Side-chain swaps in a minibinder against a calcineurin-like phosphoesterase

The target was a calcineurin-like phosphoesterase domain-containing protein from the DPANN group: MKLLLFTDIHGSSTALKRIGQKVKAQKPDLLVCSGDISIFEHGIKGILRKLNKLNKKIVIVHGNHEDESTFIRYSKIFRNIIYIHKKNFIESKIMFIGYGGGGFSMVGKEFEKISRTKFKESINKNKDKKIVLITHAPPYRTKLDKLVEGHCGNKSIRQFVEKNKVDLLICGHLHENFGKEDKIGKTKIINPGPYGKIIEI

The starting design was a 79-residue minibinder: SRRVRRVRRRFRRVFRRLRRRVRRGEGTKDELLELLRQGGKRIFKSLMADPETTLDEYDQFYKIYQQYQVRLRALVYPQ

Predicted starting complex, target first:
């Protein structure tokens, strides 16, 4: 399955144009977005309309600039926008699990609760599938959460990836780390940046 | 640009107030981070109220806001 990954476009028309050009040229099967498509929701309906017009399913979580209610509302209007915060989505042999927001916290108690219950159960029932986790926050102590001041990533997400079968984690949030990749055990971790990154999985 | 310089000045003012609270042990970590977010939102609304604000100035706002988020996180989550 060919995926086009992006994050943190923050309303950039250049980013939207480049993503659209890659969809046309590379013809991915699915798009994946780890949030922050806007700055404080400015122009977010127009952004989602442009993304929807790409005519490919877009599996998405919110970032720190969007409310959950906004994505719940607009996913009902824009058929290609598949909002999966605290949900899963299965396409072919891949199960996507999503958890949005949380970019400012190093520990996520809500994430820990849903990961021990719904996410763990879903993984156990889908052992035949590749598991793709979509978060906005990067996992703790990777190339993706490193800043000058040190590591600022989410410890709860890291622990989940260490304890469960996750083949790929897609995150965003830290623009200093756009385009970077790392591993936790066998799990590949990607911050794709805003311009679209093509991968095969 | 004049709009970007004003954004920088306003973030400096917000950050100085938050840094003083940290030094005095006032407020939880989550409360301090939320106050920065609220300040950032007010500064953003003022920037975007001007119809002449450019895409470059929009992008510069985000970079400035991110820098102050990093600085505040470093104060409230010391290593």
């Amino acid at each position: 399955m060919k995926l086009l990954l992006f994050t943190d476009i923050h309303g950039s028309s250049t980013a939207l144009k480049r993503i659209g050009q890659k969809v046309k040229a590379q013809k991915p099967d699915l798009l994946v977005c780890s949030g922050d498509i806007s700055i404080f929701e400015h122009g977010i309906k127009g952004i989602l309309r442009k993304l929807n017009k790409l005519n490919k399913k877009i599996v998405i979580v919110h970032g720190n600039h969007e409310d959950e209610s906004t994505f719940i509302r607009y996913s009902k209007i824009f058929r290609n926008i598949i909002y999966i915060h605290k949900k899963n989505f299965i396409e072919s042999k891949i199960m996507f699990i999503g958890y949005g927001g949380g970019g400012f916290s190093m520990v996520g108690k809500e994430f820990e609760k849903i990961s021990r219950t719904k996410f763990k159960e879903s993984i156990n029932k889908n052992k035949d599938k590749k598991i793709v986790l979509i978060t906005h926050a990067p996992p703790y102590r990777t190339k993706l959460d490193k800043l000058v001041e040190g590591h600022c990533g989410n410890k709860s997400i890291r622990q989940f990836v260490e304890k469960n079968k996750v083949d790929l984690l897609i995150c965003g949030h830290l623009h200093e780390n756009f385009g970077k990749e790392d591993k936790i055990g066998k799990t590949k971790i990607i911050n794709p940046g805003p311009y679209g990154k093509i991968i095969e999985i | 640009s004049r709009r970007v310089r004003r954004v920088r000045r306003r973030f400096r003012r917000v950050f100085r107030r938050l840094r003083r609270r940290v030094r005095r042990g006032e407020g939880t970590k989550d409360e301090l981070l939320e106050l920065l977010r609220q300040g950032g939102k007010r500064i953003f609304k003022s920037l975007m109220a001007d119809p002449e604000t450019t895409l470059d100035e929009y992008d510069q706002f985000y970079k400035i806001y991110q820098q102050y988020q990093v600085r505040l996180r470093a104060l409230v989550y010391p290593q």

Every structure and outcome described here was computed, and none came from a binding measurement.

The first step put phenylalanine in place of the binder's Tyr58 and threonine in place of Gln66, and the variant ranked worse than the start. From helix 3, Tyr58 had hydrogen-bonded to the backbone of target His10, and Gln66 to that of target His173. The variant could not be placed reliably on the target, so the cause remained open, and the start stayed the running best.

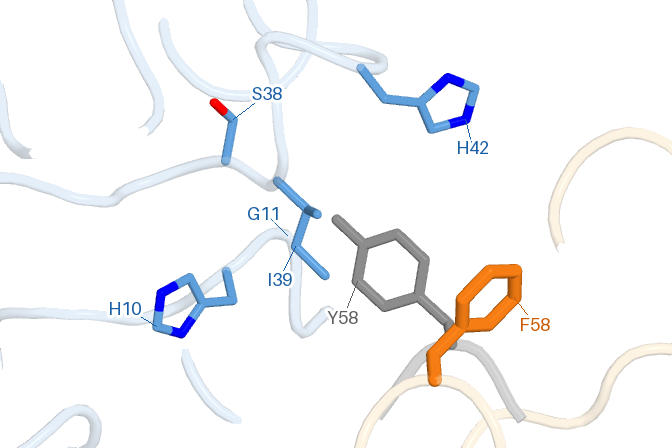
Phenylalanine in place of Tyr58, with the old side chain gray, the new one orange and target residues, including His10 and Ile39, blue. The close-ups each come from a single predicted structure, whose polar contacts are dashed; the text goes by what most predictions agree on, which may be fewer bonds.

Alanine in place of Asp30 and tryptophan in place of Phe44, both in helix 2, were predicted to impair binding. Asp30 had only grazed target Ser105, whereas Phe44 had nestled against target Ile39, Phe40 and His42. The larger indole may not have fitted there, although no dependable complex emerged to show this.

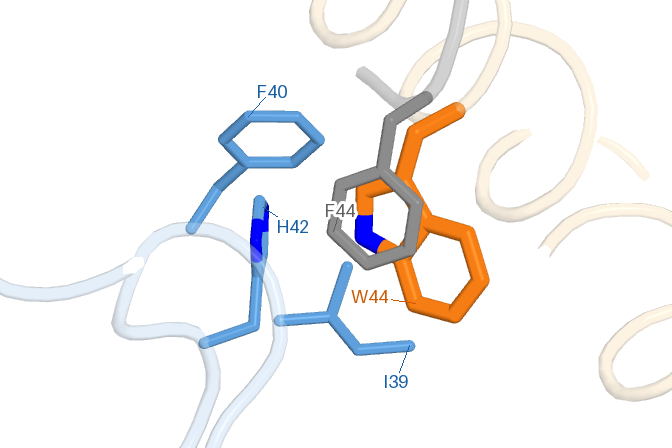
Tryptophan in place of Phe44, beside target Ile39, Phe40 and His42.

With methionine in place of Gln66 and proline in place of Arg73, the design ranked worse. Its position on the target was uncertain. Methionine could not replace the glutamine's hydrogen bond, and although Arg73 had touched the target only lightly, proline, lacking a backbone amide hydrogen, may have distorted helix 3.

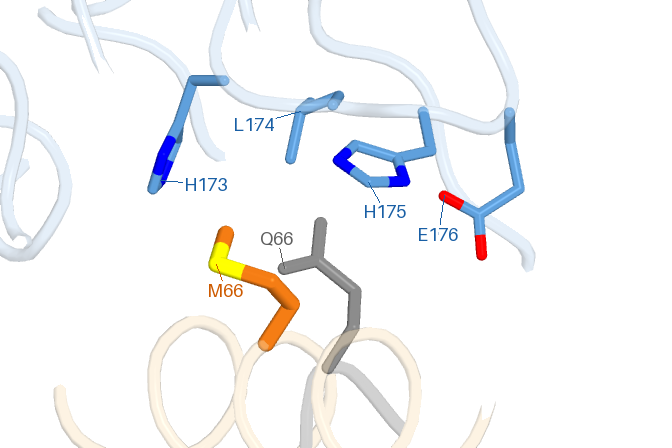
Methionine in place of Gln66, near target His173, His175 and Glu176.

The fourth step, isoleucine in place of Lys41 and histidine in place of Gln69, was predicted to diminish binding. These flexible side chains had lain against target Phe40 and Phe104, respectively. Stiffer replacements perhaps followed the rings less well, but their contacts could not be established.

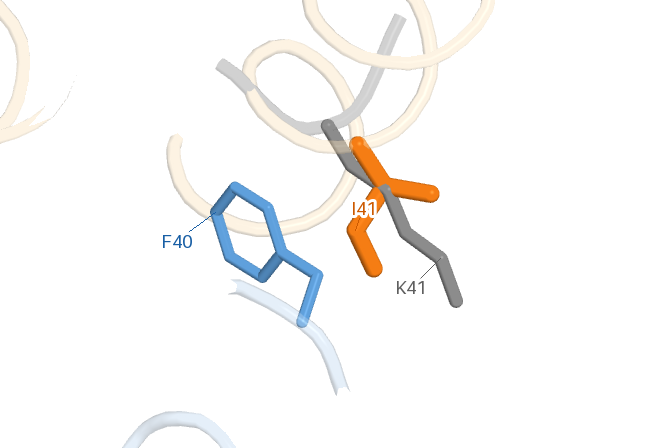
Isoleucine in place of Lys41, next to target Phe40.

Glutamine in place of Leu33 and lysine in place of Arg73 left the ranking about the same. Gln33 kept the leucine's contact with target Phe104 and added a hydrogen bond to its backbone, while Lys73 settled against target Met106 and bonded to the backbone of target Cys152. The new bonds may only have repaid the cost of taking polar groups out of water, and neither swap was kept.

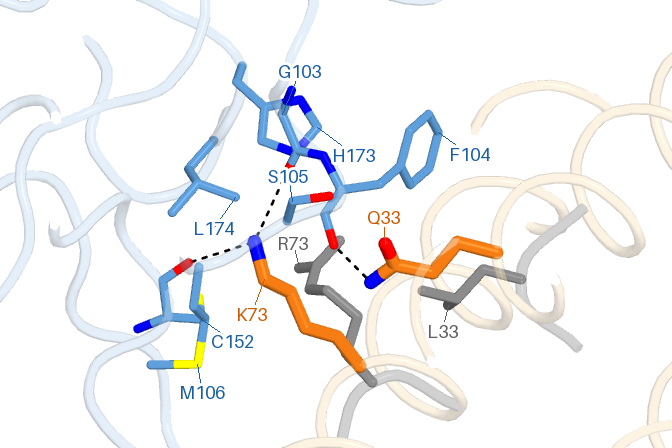
Lysine in place of Arg73 and glutamine in place of Leu33, around target Phe104, Met106 and Cys152.

Next came methionine in place of Phe61 and isoleucine in place of Gln69, which ranked worse. Phe61 had covered target Ile39 and Phe40, and Gln69 had leaned on target Phe104. Losing an aromatic face on that hydrophobic patch was a plausible cause, but without a trustworthy model neither swap could be singled out.

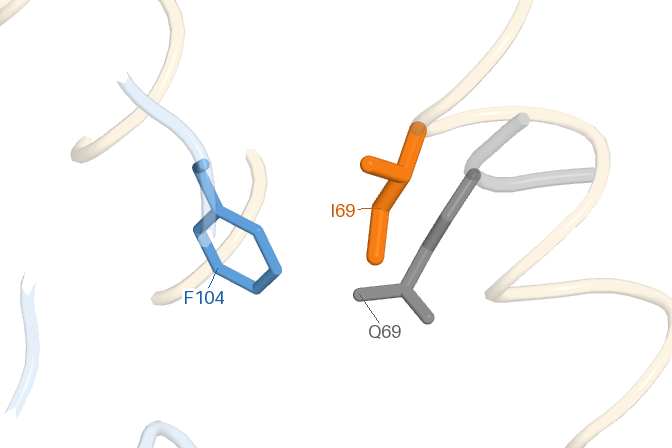
Isoleucine in place of Gln69, beside target Phe104.

Isoleucine in place of Tyr58, together with phenylalanine in place of Tyr65, was predicted to boost binding greatly. Ile58 gave up the bond to target His10 and merely brushed target Ile39, while Phe65 kept the tyrosine's packing against target Phe40 and His65. Elsewhere, binder Asp30 and Gln66 gained hydrogen bonds to target Ser105 and Glu176, and binder Val70 reached target Phe104. Shedding a hydroxyl at position 65 or bulk at 58 may have let the helices seat more closely. This variant became the running best.

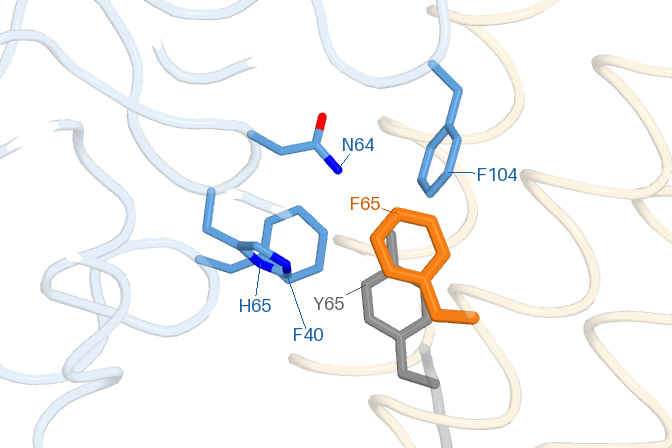
Phenylalanine in place of Tyr65, among target Phe40, Asn64, His65 and Phe104.

Against that design, leucine in place of Phe65 and isoleucine in place of Tyr77 ranked far worse. Leu65 still met target Phe40 but no longer target His65. Tyr77, in a binder loop, had rested on target Ser105 and Met106 and bonded to the latter's backbone, whereas Ile77 made no lasting contact. The binder also shifted, suggesting that one or both rings had held it in register.

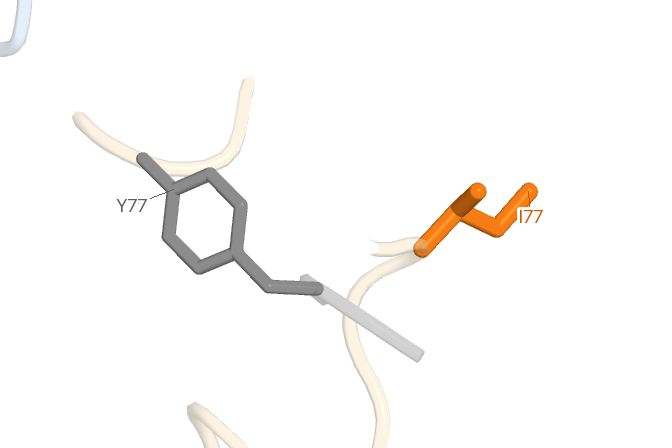
Isoleucine in place of Tyr77, with the old binder laid onto the new pose.

Predicted binding was essentially unchanged by valine in place of Met48 and phenylalanine in place of Gln66. Valine preserved the contact with target His42. Phe66 lost the bond to target Glu176 and only skimmed target His173 and His175, while binder Tyr62 gained packing on target Ile39, possibly in compensation. The swaps were not carried forward.

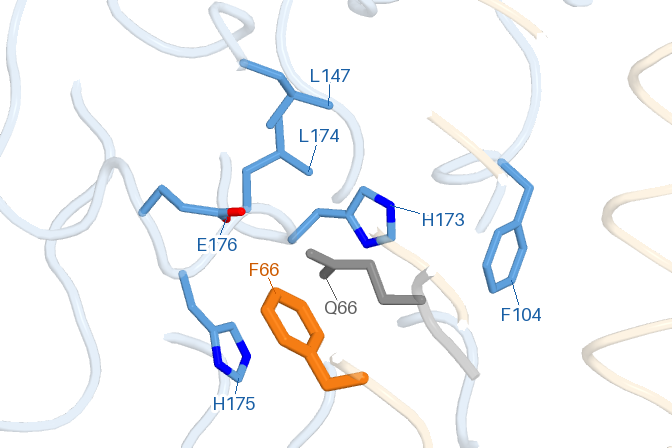
Phenylalanine in place of Gln66, near target His173, His175 and Glu176.

The tenth step placed asparagine in place of Arg73 and lysine in place of Ala74, and it was predicted to improve binding. Asn73 retained the arginine's hydrogen bond to the backbone of target Phe104 but not those to target Cys152 and Gly153. Where alanine had made no consistent contact, Lys74 lay along target Glu149 and bonded to the backbone of target His151. Its reach, and its positive charge beside a glutamate, may have outweighed the losses. Both swaps entered the running best.

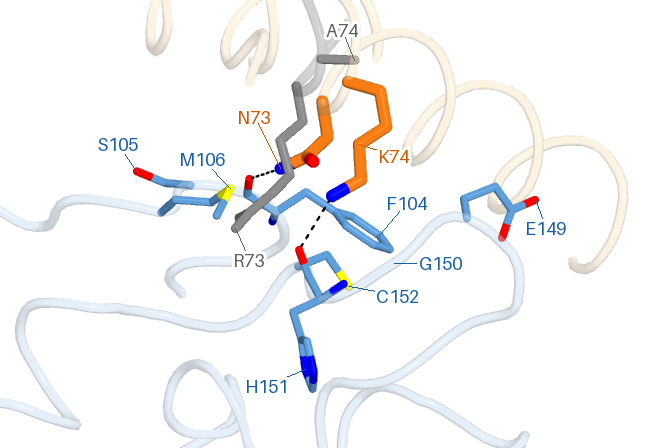
Asparagine in place of Arg73 and lysine in place of Ala74, with target Phe104, Met106, Glu149 and His151.

Glycine in place of Asp30 and aspartate in place of Phe44 ranked far worse. No reliable binding mode was found. Aspartate probably suited the hydrophobic surface of target Ile39 and Phe40 poorly, while glycine removed the side chain that bonded to target Ser105 and may have loosened helix 2.

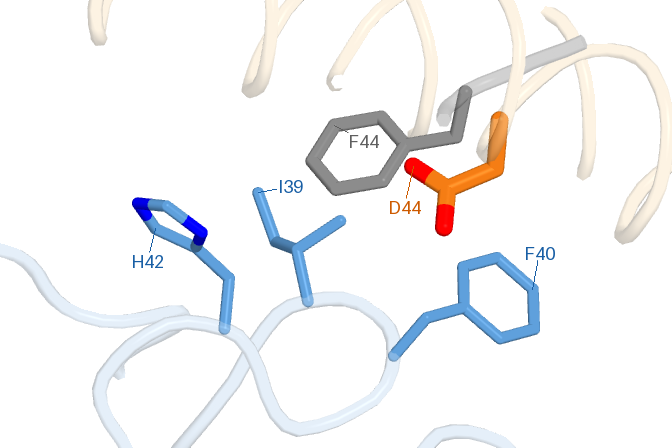
Aspartate in place of Phe44, beside target Ile39, Phe40 and His42.

Tryptophan in place of Lys41 and tyrosine in place of Gln69 were predicted to impair binding severely. The new rings could in principle have stacked on target Phe40 and Phe104, but the model gave no convincing complex. Alongside the earlier swaps at these positions, this hinted at a preference for slender, flexible side chains.

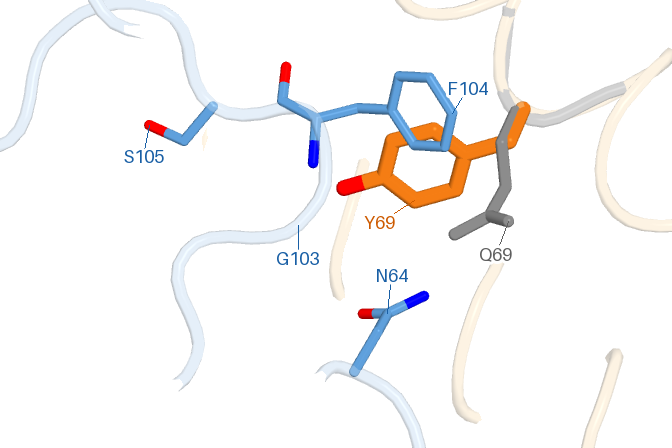
Tyrosine in place of Gln69, laid onto the earlier design's pose near target Asn64 and Phe104.

With leucine in place of Tyr62 and aspartate in place of Gln66, the design ranked better. Tyr62 had packed against target His10, His65 and His175 and hydrogen-bonded to the last, whereas Leu62 sat on target His10 and Ile39. Asp66 took over the bond to target His175, giving up the glutamine's contacts with target Phe104 and Glu176. The pair seemed to divide the tyrosine's nonpolar and polar roles between them, and both were carried forward.

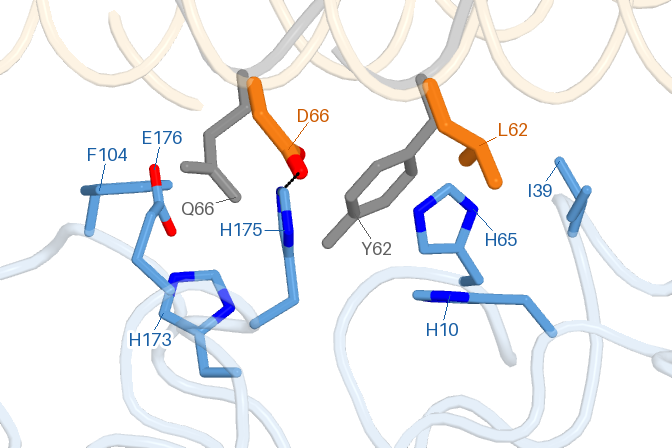
Leucine in place of Tyr62 and aspartate in place of Gln66, with target His10, Ile39, His175 and Glu176.

Binding was predicted to diminish sharply with threonine in place of Leu33 and asparagine in place of Lys74. Thr33 lost the leucine's hold on target Phe104 and Ser105, and Asn74 scarcely reached target Glu149 and made no bond to target His151. Binder Asn73 also lost its backbone bond to target Phe104. Both replacements were probably too short.

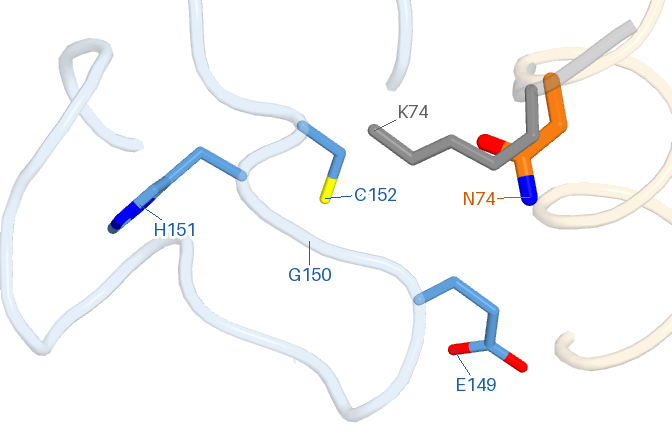
Asparagine in place of Lys74, by target Glu149, Gly150 and His151.

The following step, lysine in place of Leu62 and isoleucine in place of Asn73, ranked far worse. Lys62 kept the leucine's contacts and added target His175, but plausibly paid for burying a charge. Ile73 lay against target Phe104 and Met106 without the asparagine's hydrogen bond, and binder Lys74 lost its bond to target His151. Added packing apparently did not make up for this.

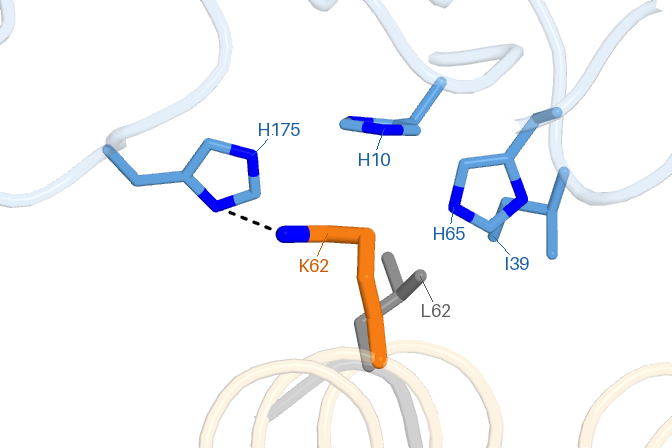
Lysine in place of Leu62, among target His10, Ile39, His65 and His175.

Isoleucine in place of Gly40 and arginine in place of Lys74 were predicted to impair binding greatly. Ile40 pressed on target Phe40, which glycine had hardly touched, and binder Arg37 gained a salt bridge to target Asp67, so neither contact explained the result. Arg74 bonded to the backbone of target Glu149 but lost the lysine's packing and its bond to target His151, suggesting that charge alone was insufficient there.

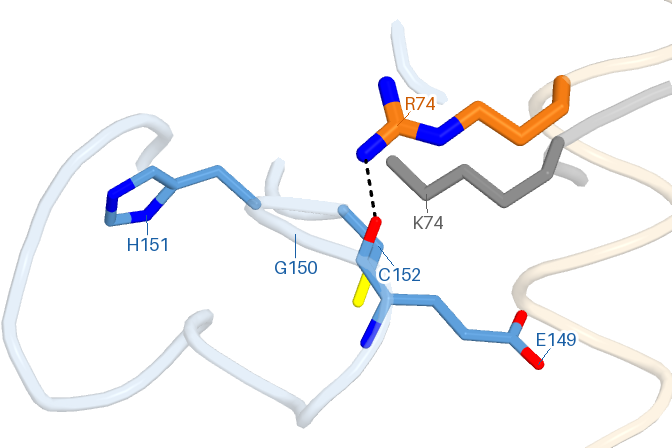
Arginine in place of Lys74, by target Glu149, Gly150 and His151.

A variant with isoleucine in place of Phe44 and methionine in place of Tyr77 ranked far worse. Its placement was unresolved, but it had given up the rings that lay on target Ile39, Phe40 and His42 and on target Ser105 and Met106. Aliphatic side chains presumably matched these surfaces less well, and methionine had no hydroxyl for the backbone bond.

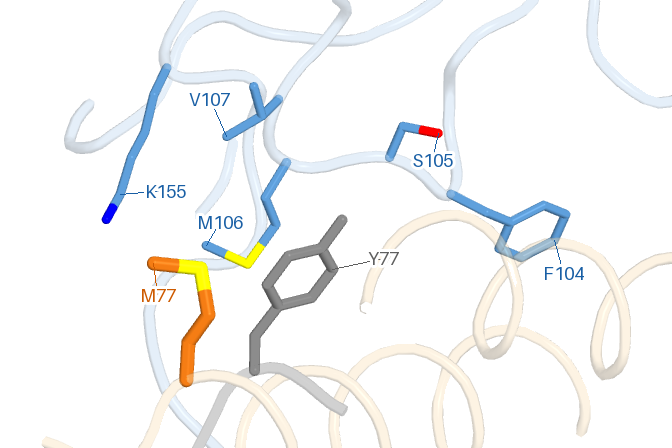
Methionine in place of Tyr77, near target Ser105, Met106 and Val107.

The best design overall came from the thirteenth step and carried Ile58, Leu62, Phe65, Asp66, Asn73 and Lys74. It ranked far better than the start, and its interface was predicted with confidence.

Its sequence was: SRRVRRVRRRFRRVFRRLRRRVRRGEGTKDELLELLRQGGKRIFKSLMADPETTLDEIDQFLKIFDQYQVRLNKLVYPQ

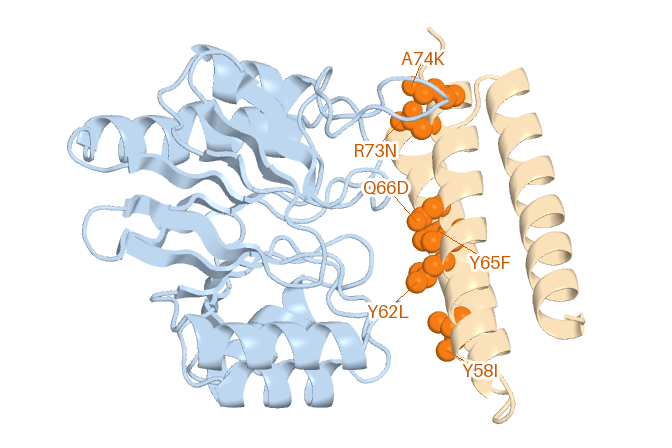
The whole final complex, with the target pale blue, the binder pale orange and the side chains that differ from the start as orange spheres.

Taken together, the predictions favored a binder whose helices 2 and 3 covered the target's hydrophobic loop residues. Around target Ile39 and Phe40, this meant phenylalanine at binder positions 44, 61 and 65, leucine at 62 and a flexible chain at 41, while 58 needed little contact and 48 tolerated valine. Along target Phe104 to Met106, it meant binder Leu33 or a glutamine of similar reach, Gln69, Val70 and Tyr77. The favored polar contacts ran from binder Asp30 and Asp66 to target Ser105 and His175, and from binder Asn73, Lys74 and Tyr77 to the target backbone.

Because the swaps came in pairs, each preference remained an inference. The predictions disfavored designs that replaced Phe44, removed the rings at 61, 65 or 77, put a charge at 44 or 62, placed branched or ring-bearing residues at 41 and 69, used proline or isoleucine at 73, or exchanged Lys74 for asparagine or arginine.